The target is bacterial ribosome-binding factor A: MLTDYKRRDRIGELLREKIALILLRKSRDPRLQQITITSVAISDDLRRAKVYYLTRGQEAEVPANQKALQKASGFIKQELAQEHILRVMPELIFQLDDSWRRGERVDSLLRRLGQESTPPDDSQGSS

The starting design is an 81-residue helical minibinder: SLVDEIEEELEQEYREMKRQLRMISRVLPLEEQLDYVRKMIESLKRAERRAEHPRLKRAVRRMIERLERRVEVLKARLRAQ

Folding the sequences together gives this model.
Amino acid sequence: MLTDYKRRDRIGELLREKIALILLRKSRDPRLQQITITSVAISDDLRRAKVYYLTRGQEAEVPANQKALQKASGFIKQELAQEHILRVMPELIFQLDDSWRRGERVDSLLRRLGQESTPPDDSQGSS
Amino acid sequence: SLVDEIEEELEQEYREMKRQLRMISRVLPLEEQLDYVRKMIESLKRAERRAEHPRLKRAVRRMIERLERRVEVLKARLRAQ
């Protein structure tokens, strides 16, 4: 119980490693070949695993990467079952790792200042 | 003050960026780590250009400079392979 999150972290890392290997070695879908699994977060009840990924493709290709991962989910679960990491196979929820977009969060923080200050108006600055 | 609070939150964001970079360093080859950091820098440069408050603009610039130093380290490691 007190070590539950350390166990979950270890399970998540094992899942990340095995899912990445399955995609690399067992899939021939080019949309999956662009994908790197960055982390796996398993829920407290071990019933869901969020599988975070990056794509080397353009952002516009993310919906296709997502669909390909969802279609491959049964295959991935079948291969994972042979690894005996968990007694019950969790639902795999694939989610783009967009943590590189920290600029959008920073921009949001900076806009809080503008929301509390005077609005920008160009009427006096006609130069 | 609100500016002090935002600046503190920016430092928090940088700490989260460092944590993310440690995580990806275990799973991405060096060239893809470079691409990841460069994308992060580009998103911050957009925020810096839109920032109007000089103190906050400088804070974002410092975040960018820290990440650019990471790019240089990654480039050096890539060449050492």

The site combines a target helix running from Arg102 to Leu113, the preceding loop around Trp100, and a neighboring strand surface bearing Thr36, Thr38, Ser39 and Leu54. The binder covers it mainly with its first two helices. Nothing here is measured in a lab: structures and outcomes alike are computed. Each variant is built on, and compared with, the best design so far, called the incumbent.

Carrying S43N and A51K, the binder is predicted to bind more strongly than the starting design, and both mutations are kept. In helix 2, Ser43 hydrogen-bonds to the target backbone at Trp100 and Gly103. Asn43 bonds at Gly103 and Glu104 and rests against Trp100, Arg101 and Gly103. The binder's loop residue 51 gives up a faint contact with target Leu110. Neither mutation can be credited alone.

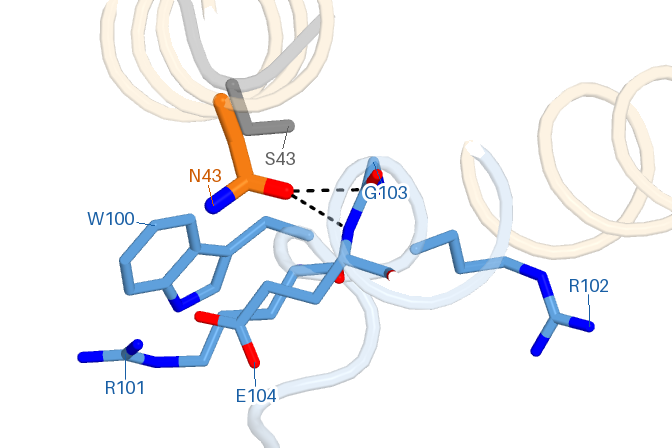
S43N beside target Trp100 to Glu104, with the old side chain gray, the new one orange and target residues blue. The close-ups each come from a single predicted structure, whose polar contacts are dashed; some don't hold up in repeat predictions, and the text doesn't count them.

With Q20N, predicted binding goes up, and the mutation is carried forward. Gln20 in helix 1 hydrogen-bonds to target Asp97 and touches Ser99, while the shorter Asn20 keeps only the Ser99 contact. The contacts do not explain the gain.

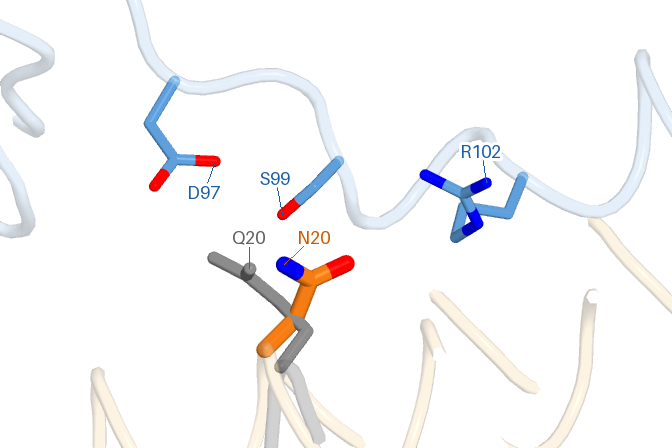
Q20N with target Asp97, Ser99 and Arg102.

R26I and R50G together appear highly unfavorable to modelled binding. Binder Arg26 only grazes target Glu13, but Arg50, in a loop, forms a salt bridge with target Asp107, despite the like charge of Arg111 nearby. The variant cannot be placed reliably on the target. Losing that bridge or loosening the loop with glycine may contribute.

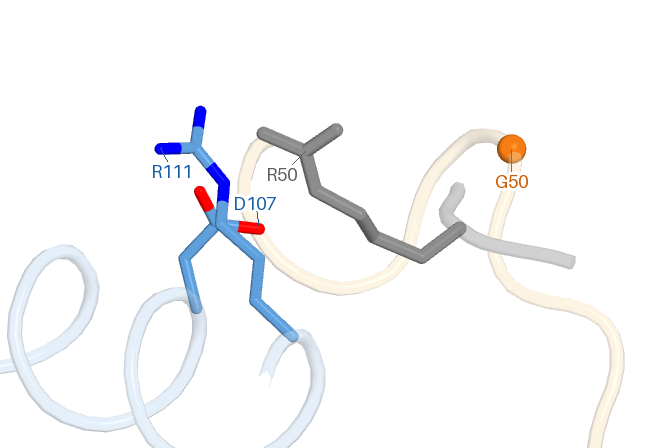
R50G overlaid on the earlier pose, with target Asp107 and Arg111.

With R26E, Y36A and L56M, the computed interaction is far weaker than the incumbent's, and no dependable pose emerges. Tyr36 in helix 2 lies against target Leu54 and Trp100 and hydrogen-bonds to Asp97, Ser99 and the Trp100 backbone, roles that alanine's methyl cannot fill. However, Glu26 also brings like charge toward target Glu13, and Met56 replaces a leucine touching target Leu110, so the cause is unresolved.

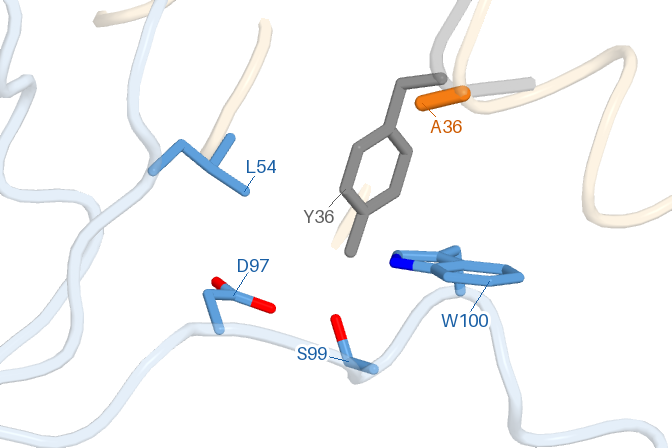
Y36A overlaid on the earlier pose, with target Leu54, Asp97, Ser99 and Trp100.

With E9Q, E32K and Y36W, predicted binding drops sharply. Binder residue 9 trades its salt bridge to target Arg112 for a hydrogen bond. Residue 32 loses its bridge to target Arg56 and bonds to the Gly57 backbone instead. Trp36 still covers target Leu54 and Trp100 but makes none of tyrosine's hydrogen bonds. Packing may be unable to offset these combined polar losses.

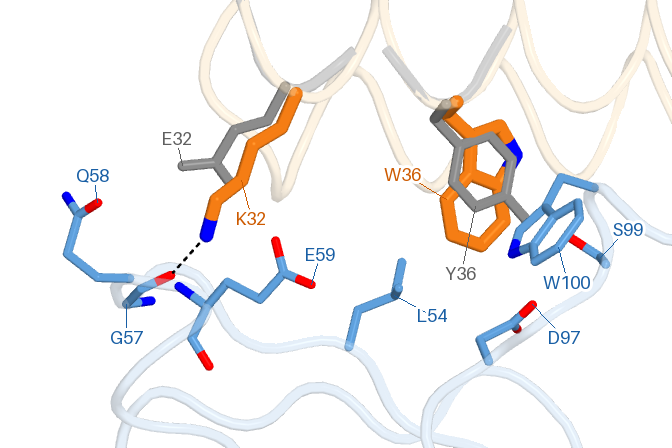
Y36W and E32K, with the old binder overlaid on the new pose, near target Leu54, Gly57, Asp97, Ser99 and Trp100.

Placing I24K and L28D in the incumbent seems very damaging to predicted binding. The binder's loop residue Leu28 sits on target Thr36 and Leu54, and Ile24 brushes target Thr38. The variant's placement is uncertain, but burying two new charges against this uncharged strand patch is probably costly.

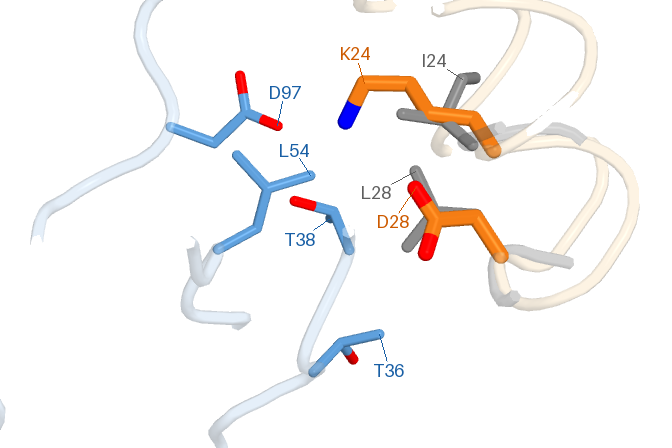
L28D and I24K overlaid on the earlier pose, with target Thr36, Thr38, Leu54 and Asp97.

Carrying E16A, the binder is expected to hold the target more weakly than the incumbent does. This helix 1 position touches target Arg102 both before and after. Glutamate may offer a general attraction to the arginine that alanine lacks, even without a salt bridge.

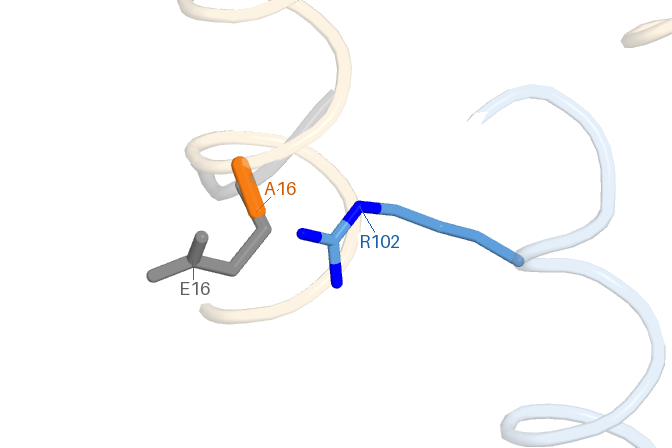
E16A beside target Arg102.

With V27Y and N43M, computed binding falls steeply, leaving no trustworthy pose. Binder Val27 fits against target Arg16, Thr36 and Thr38, where tyrosine may be too bulky. Methionine at 43 cannot reproduce asparagine's hydrogen bonds to the target backbone. Either change could be responsible.

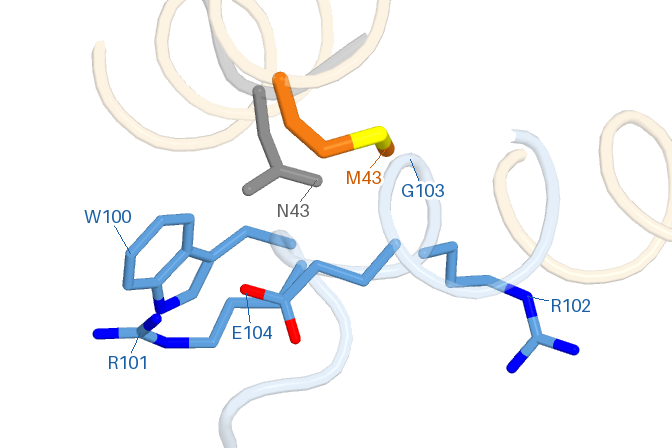
N43M overlaid on the earlier pose, with target Trp100 to Glu104.

M23R appears favorable to predicted binding and joins the incumbent. Met23 in helix 1 rests on target Ser39, whereas Arg23 forms a salt bridge with target Asp97 and a hydrogen bond to Ser99. A long, positive side chain plausibly suits this polar, acidic spot.

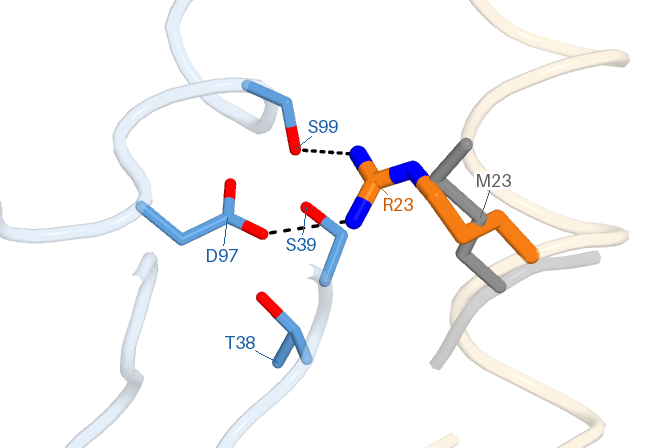
M23R with target Thr38, Ser39, Asp97 and Ser99.

Bearing E13V and R23M, the binder has a much weaker modelled interaction and no reliable placement. R23M undoes the preceding gain, removing the partner of target Asp97. Binder Glu13 forms salt bridges with target Arg102 and Arg105 and touches Val106. Valine cannot pair with either arginine, which probably adds to the loss.

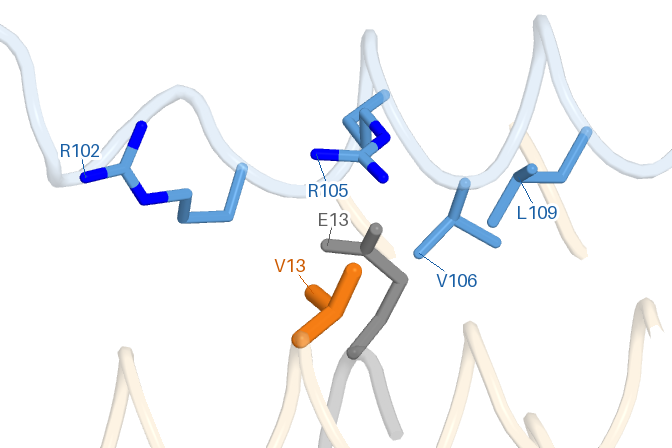
E13V with target Arg102, Arg105, Val106 and Leu109.

With E9D and E13Y, predicted binding goes far down, and the pose is uncertain. Aspartate keeps the charge at binder position 9 but may fall short of target Arg112, while tyrosine removes the charge facing target Arg102 and Arg105. Helix 1 seems to need acids with enough reach, though neither mutation is tested alone.

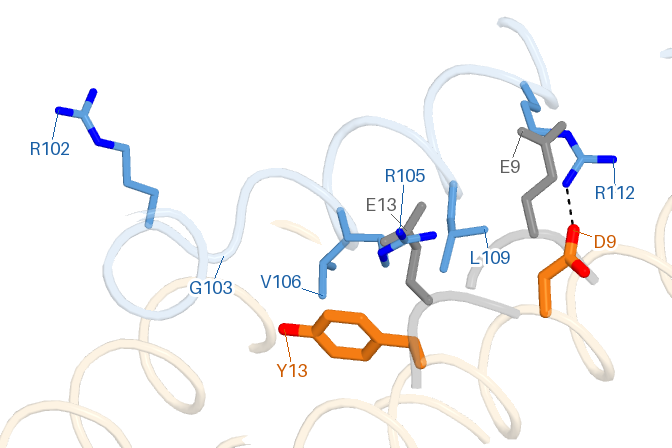
E13Y and E9D with target Arg102, Arg105, Leu109 and Arg112.

E32V on its own looks strongly unfavorable to computed binding. Glu32 in helix 2 lies along target Arg56 and forms a salt bridge with it. The variant yields no credible pose, perhaps because short, branched valine supplies neither the reach nor the charge.

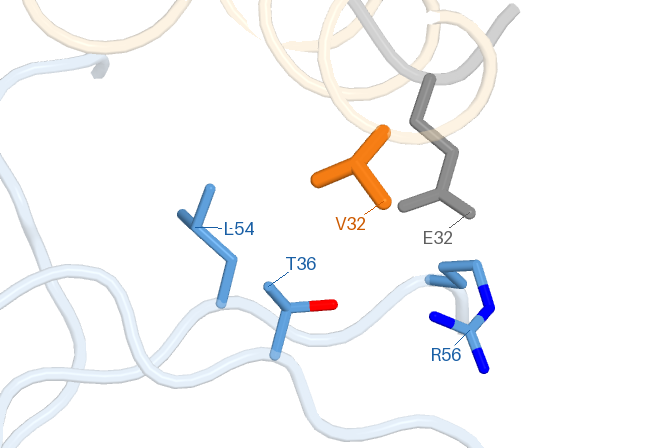
E32V with target Thr36, Leu54 and Arg56.

Carrying I24E, the binder is predicted to interact far more weakly, with no settled position on the target. Ile24 in helix 1 has no persistent target contact, so lost contacts do not explain this. Glutamate might disturb the binder's own packing or repel target Asp97.

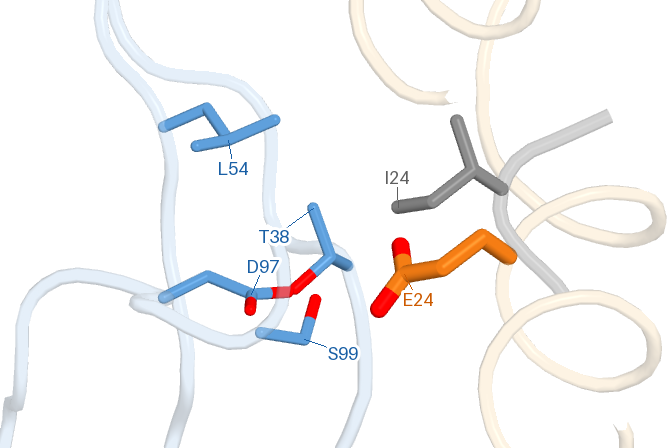
I24E with target Thr38, Leu54, Asp97 and Ser99.

With E32K alone, modelled binding goes down. Lys32 still lies against target Arg56 but loses the salt bridge, and a new hydrogen bond from binder Asn20 to the target's Ser99 backbone does not compensate. The loss is smaller than with valine, suggesting that length and negative charge both matter here.

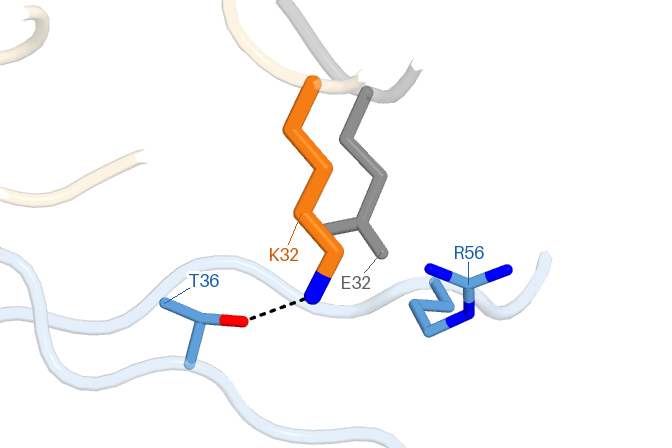
E32K with target Thr36 and Arg56.

The pair R23E and K39R seems severely detrimental to predicted binding, and the complex cannot be modelled with confidence. Glu23 puts an acid where arginine pairs with target Asp97, making repulsion plausible. Binder Lys39 leans on target Trp100, however, and the broader arginine could also interfere.

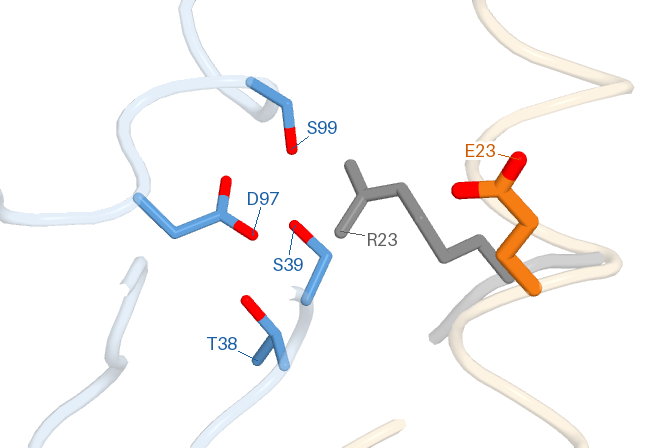
R23E overlaid on the earlier pose, with target Thr38, Ser39, Asp97 and Ser99.

With E16W, the computed interaction is weaker than the incumbent's. Trp16 touches target Ser99 as well as Arg102, and the hydrogen bond to Ser99 passes from binder Arg23 to Asn20. Since both a small and a large neutral residue do worse at 16, glutamate's charge is the likely advantage.

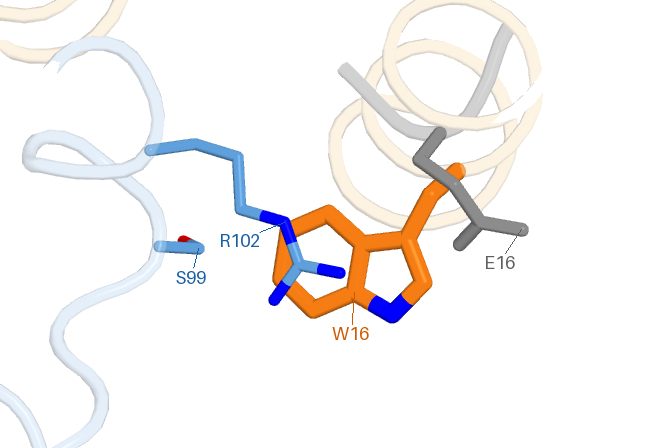
E16W with target Ser99 and Arg102.

With E31D, N43S and R66V, predicted binding rises, and all three enter the incumbent. Binder positions 31, in helix 2, and 66, in helix 3, make no lasting target contact before or after. Ser43 keeps the contact with target Arg101 and the Gly103 backbone bond, but loses the bond to Glu104. Elsewhere, binder Val3, Leu10 and Glu13 gain packing against target Leu113, Leu109 and Arg102, respectively, while some contacts lapse, including Arg23's bond to target Ser99. The binder may settle differently, but no single mutation can take the credit.

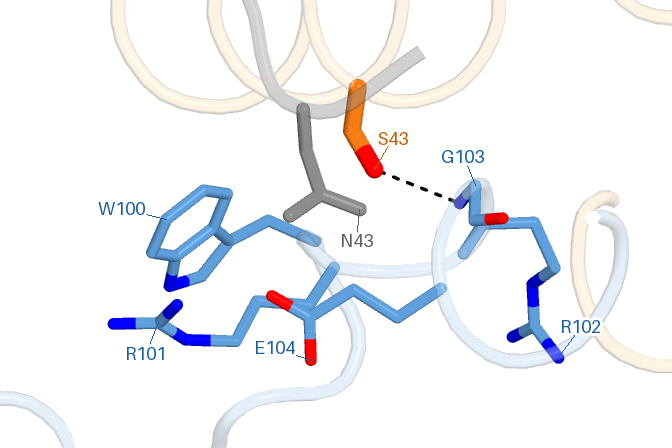
N43S with target Trp100 to Glu104.

R23N appears roughly neutral for modelled binding and is not adopted. In this incumbent, Arg23 lies against target Thr38 and Ser39 without bridging to Asp97, and Asn23 retains the Ser39 contact. That may be why losing the positive charge matters little here.

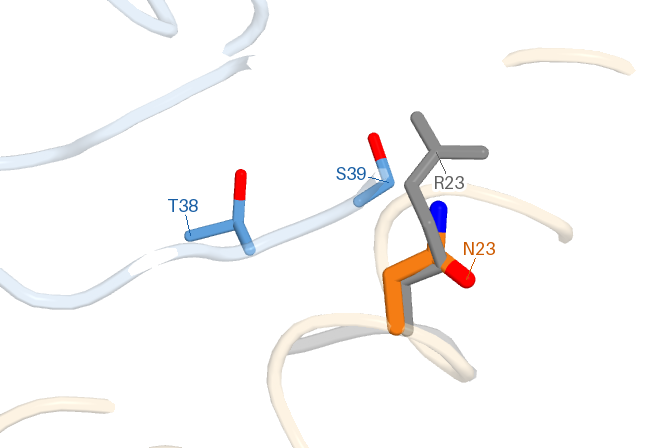
R23N with target Thr38 and Ser39.

The best design overall carries Q20N, M23R, E31D, A51K and R66V, and is predicted to bind far better than the start: SLVDEIEEELEQEYREMKRNLRRISRVLPLDEQLDYVRKMIESLKRAERRKEHPRLKRAVRRMIEVLERRVEVLKARLRAQ

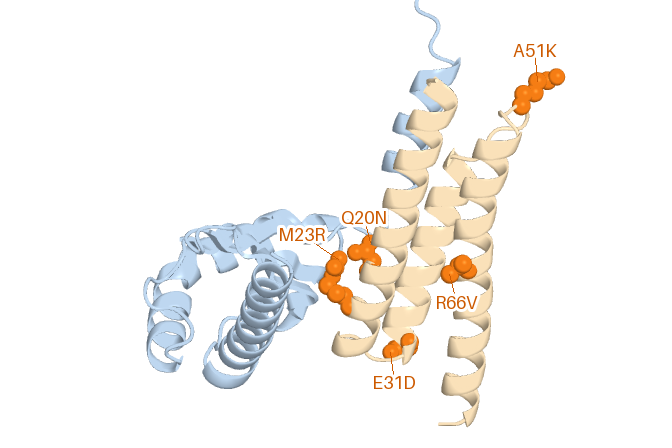
The final complex, with the target pale blue, the binder pale orange and side chains that differ from the start as orange spheres.

The predictions favor a binder that meets the target helix with a hydrophobic face edged by acids. Binder Leu2, Val3, Ile6, Leu10, Leu44, Ala47 and Leu56 cover target Val106, Leu109, Leu110 and Leu113, although none is varied alone. Glutamates at binder positions 9, 13 and 16 face target Arg112, Arg105 and Arg102, and another at 32 meets target Arg56. Single mutations support glutamate at 16 and 32, while the evidence at 9 and 13 comes from combined changes.

Around the target's Trp100 loop, the favored designs keep Tyr36, which offers both a ring and a hydroxyl, flanked by Lys39 and Met40, with serine or asparagine at 43 to bond to the target backbone. Toward the strands they keep aliphatic Val27 and Leu28, with Ile24 close by. Asparagine is preferred to glutamine at 20, and arginine to methionine at 23, where asparagine does about as well as arginine in the final design. The predictions argue against removing or reversing the acids that face the target's arginines, and against an acid at 24. Less certainly, because the mutations come in groups, they also disfavor acids at 23 or 28, a bulky ring at 27, glycine at 50, and alanine or tryptophan in place of Tyr36.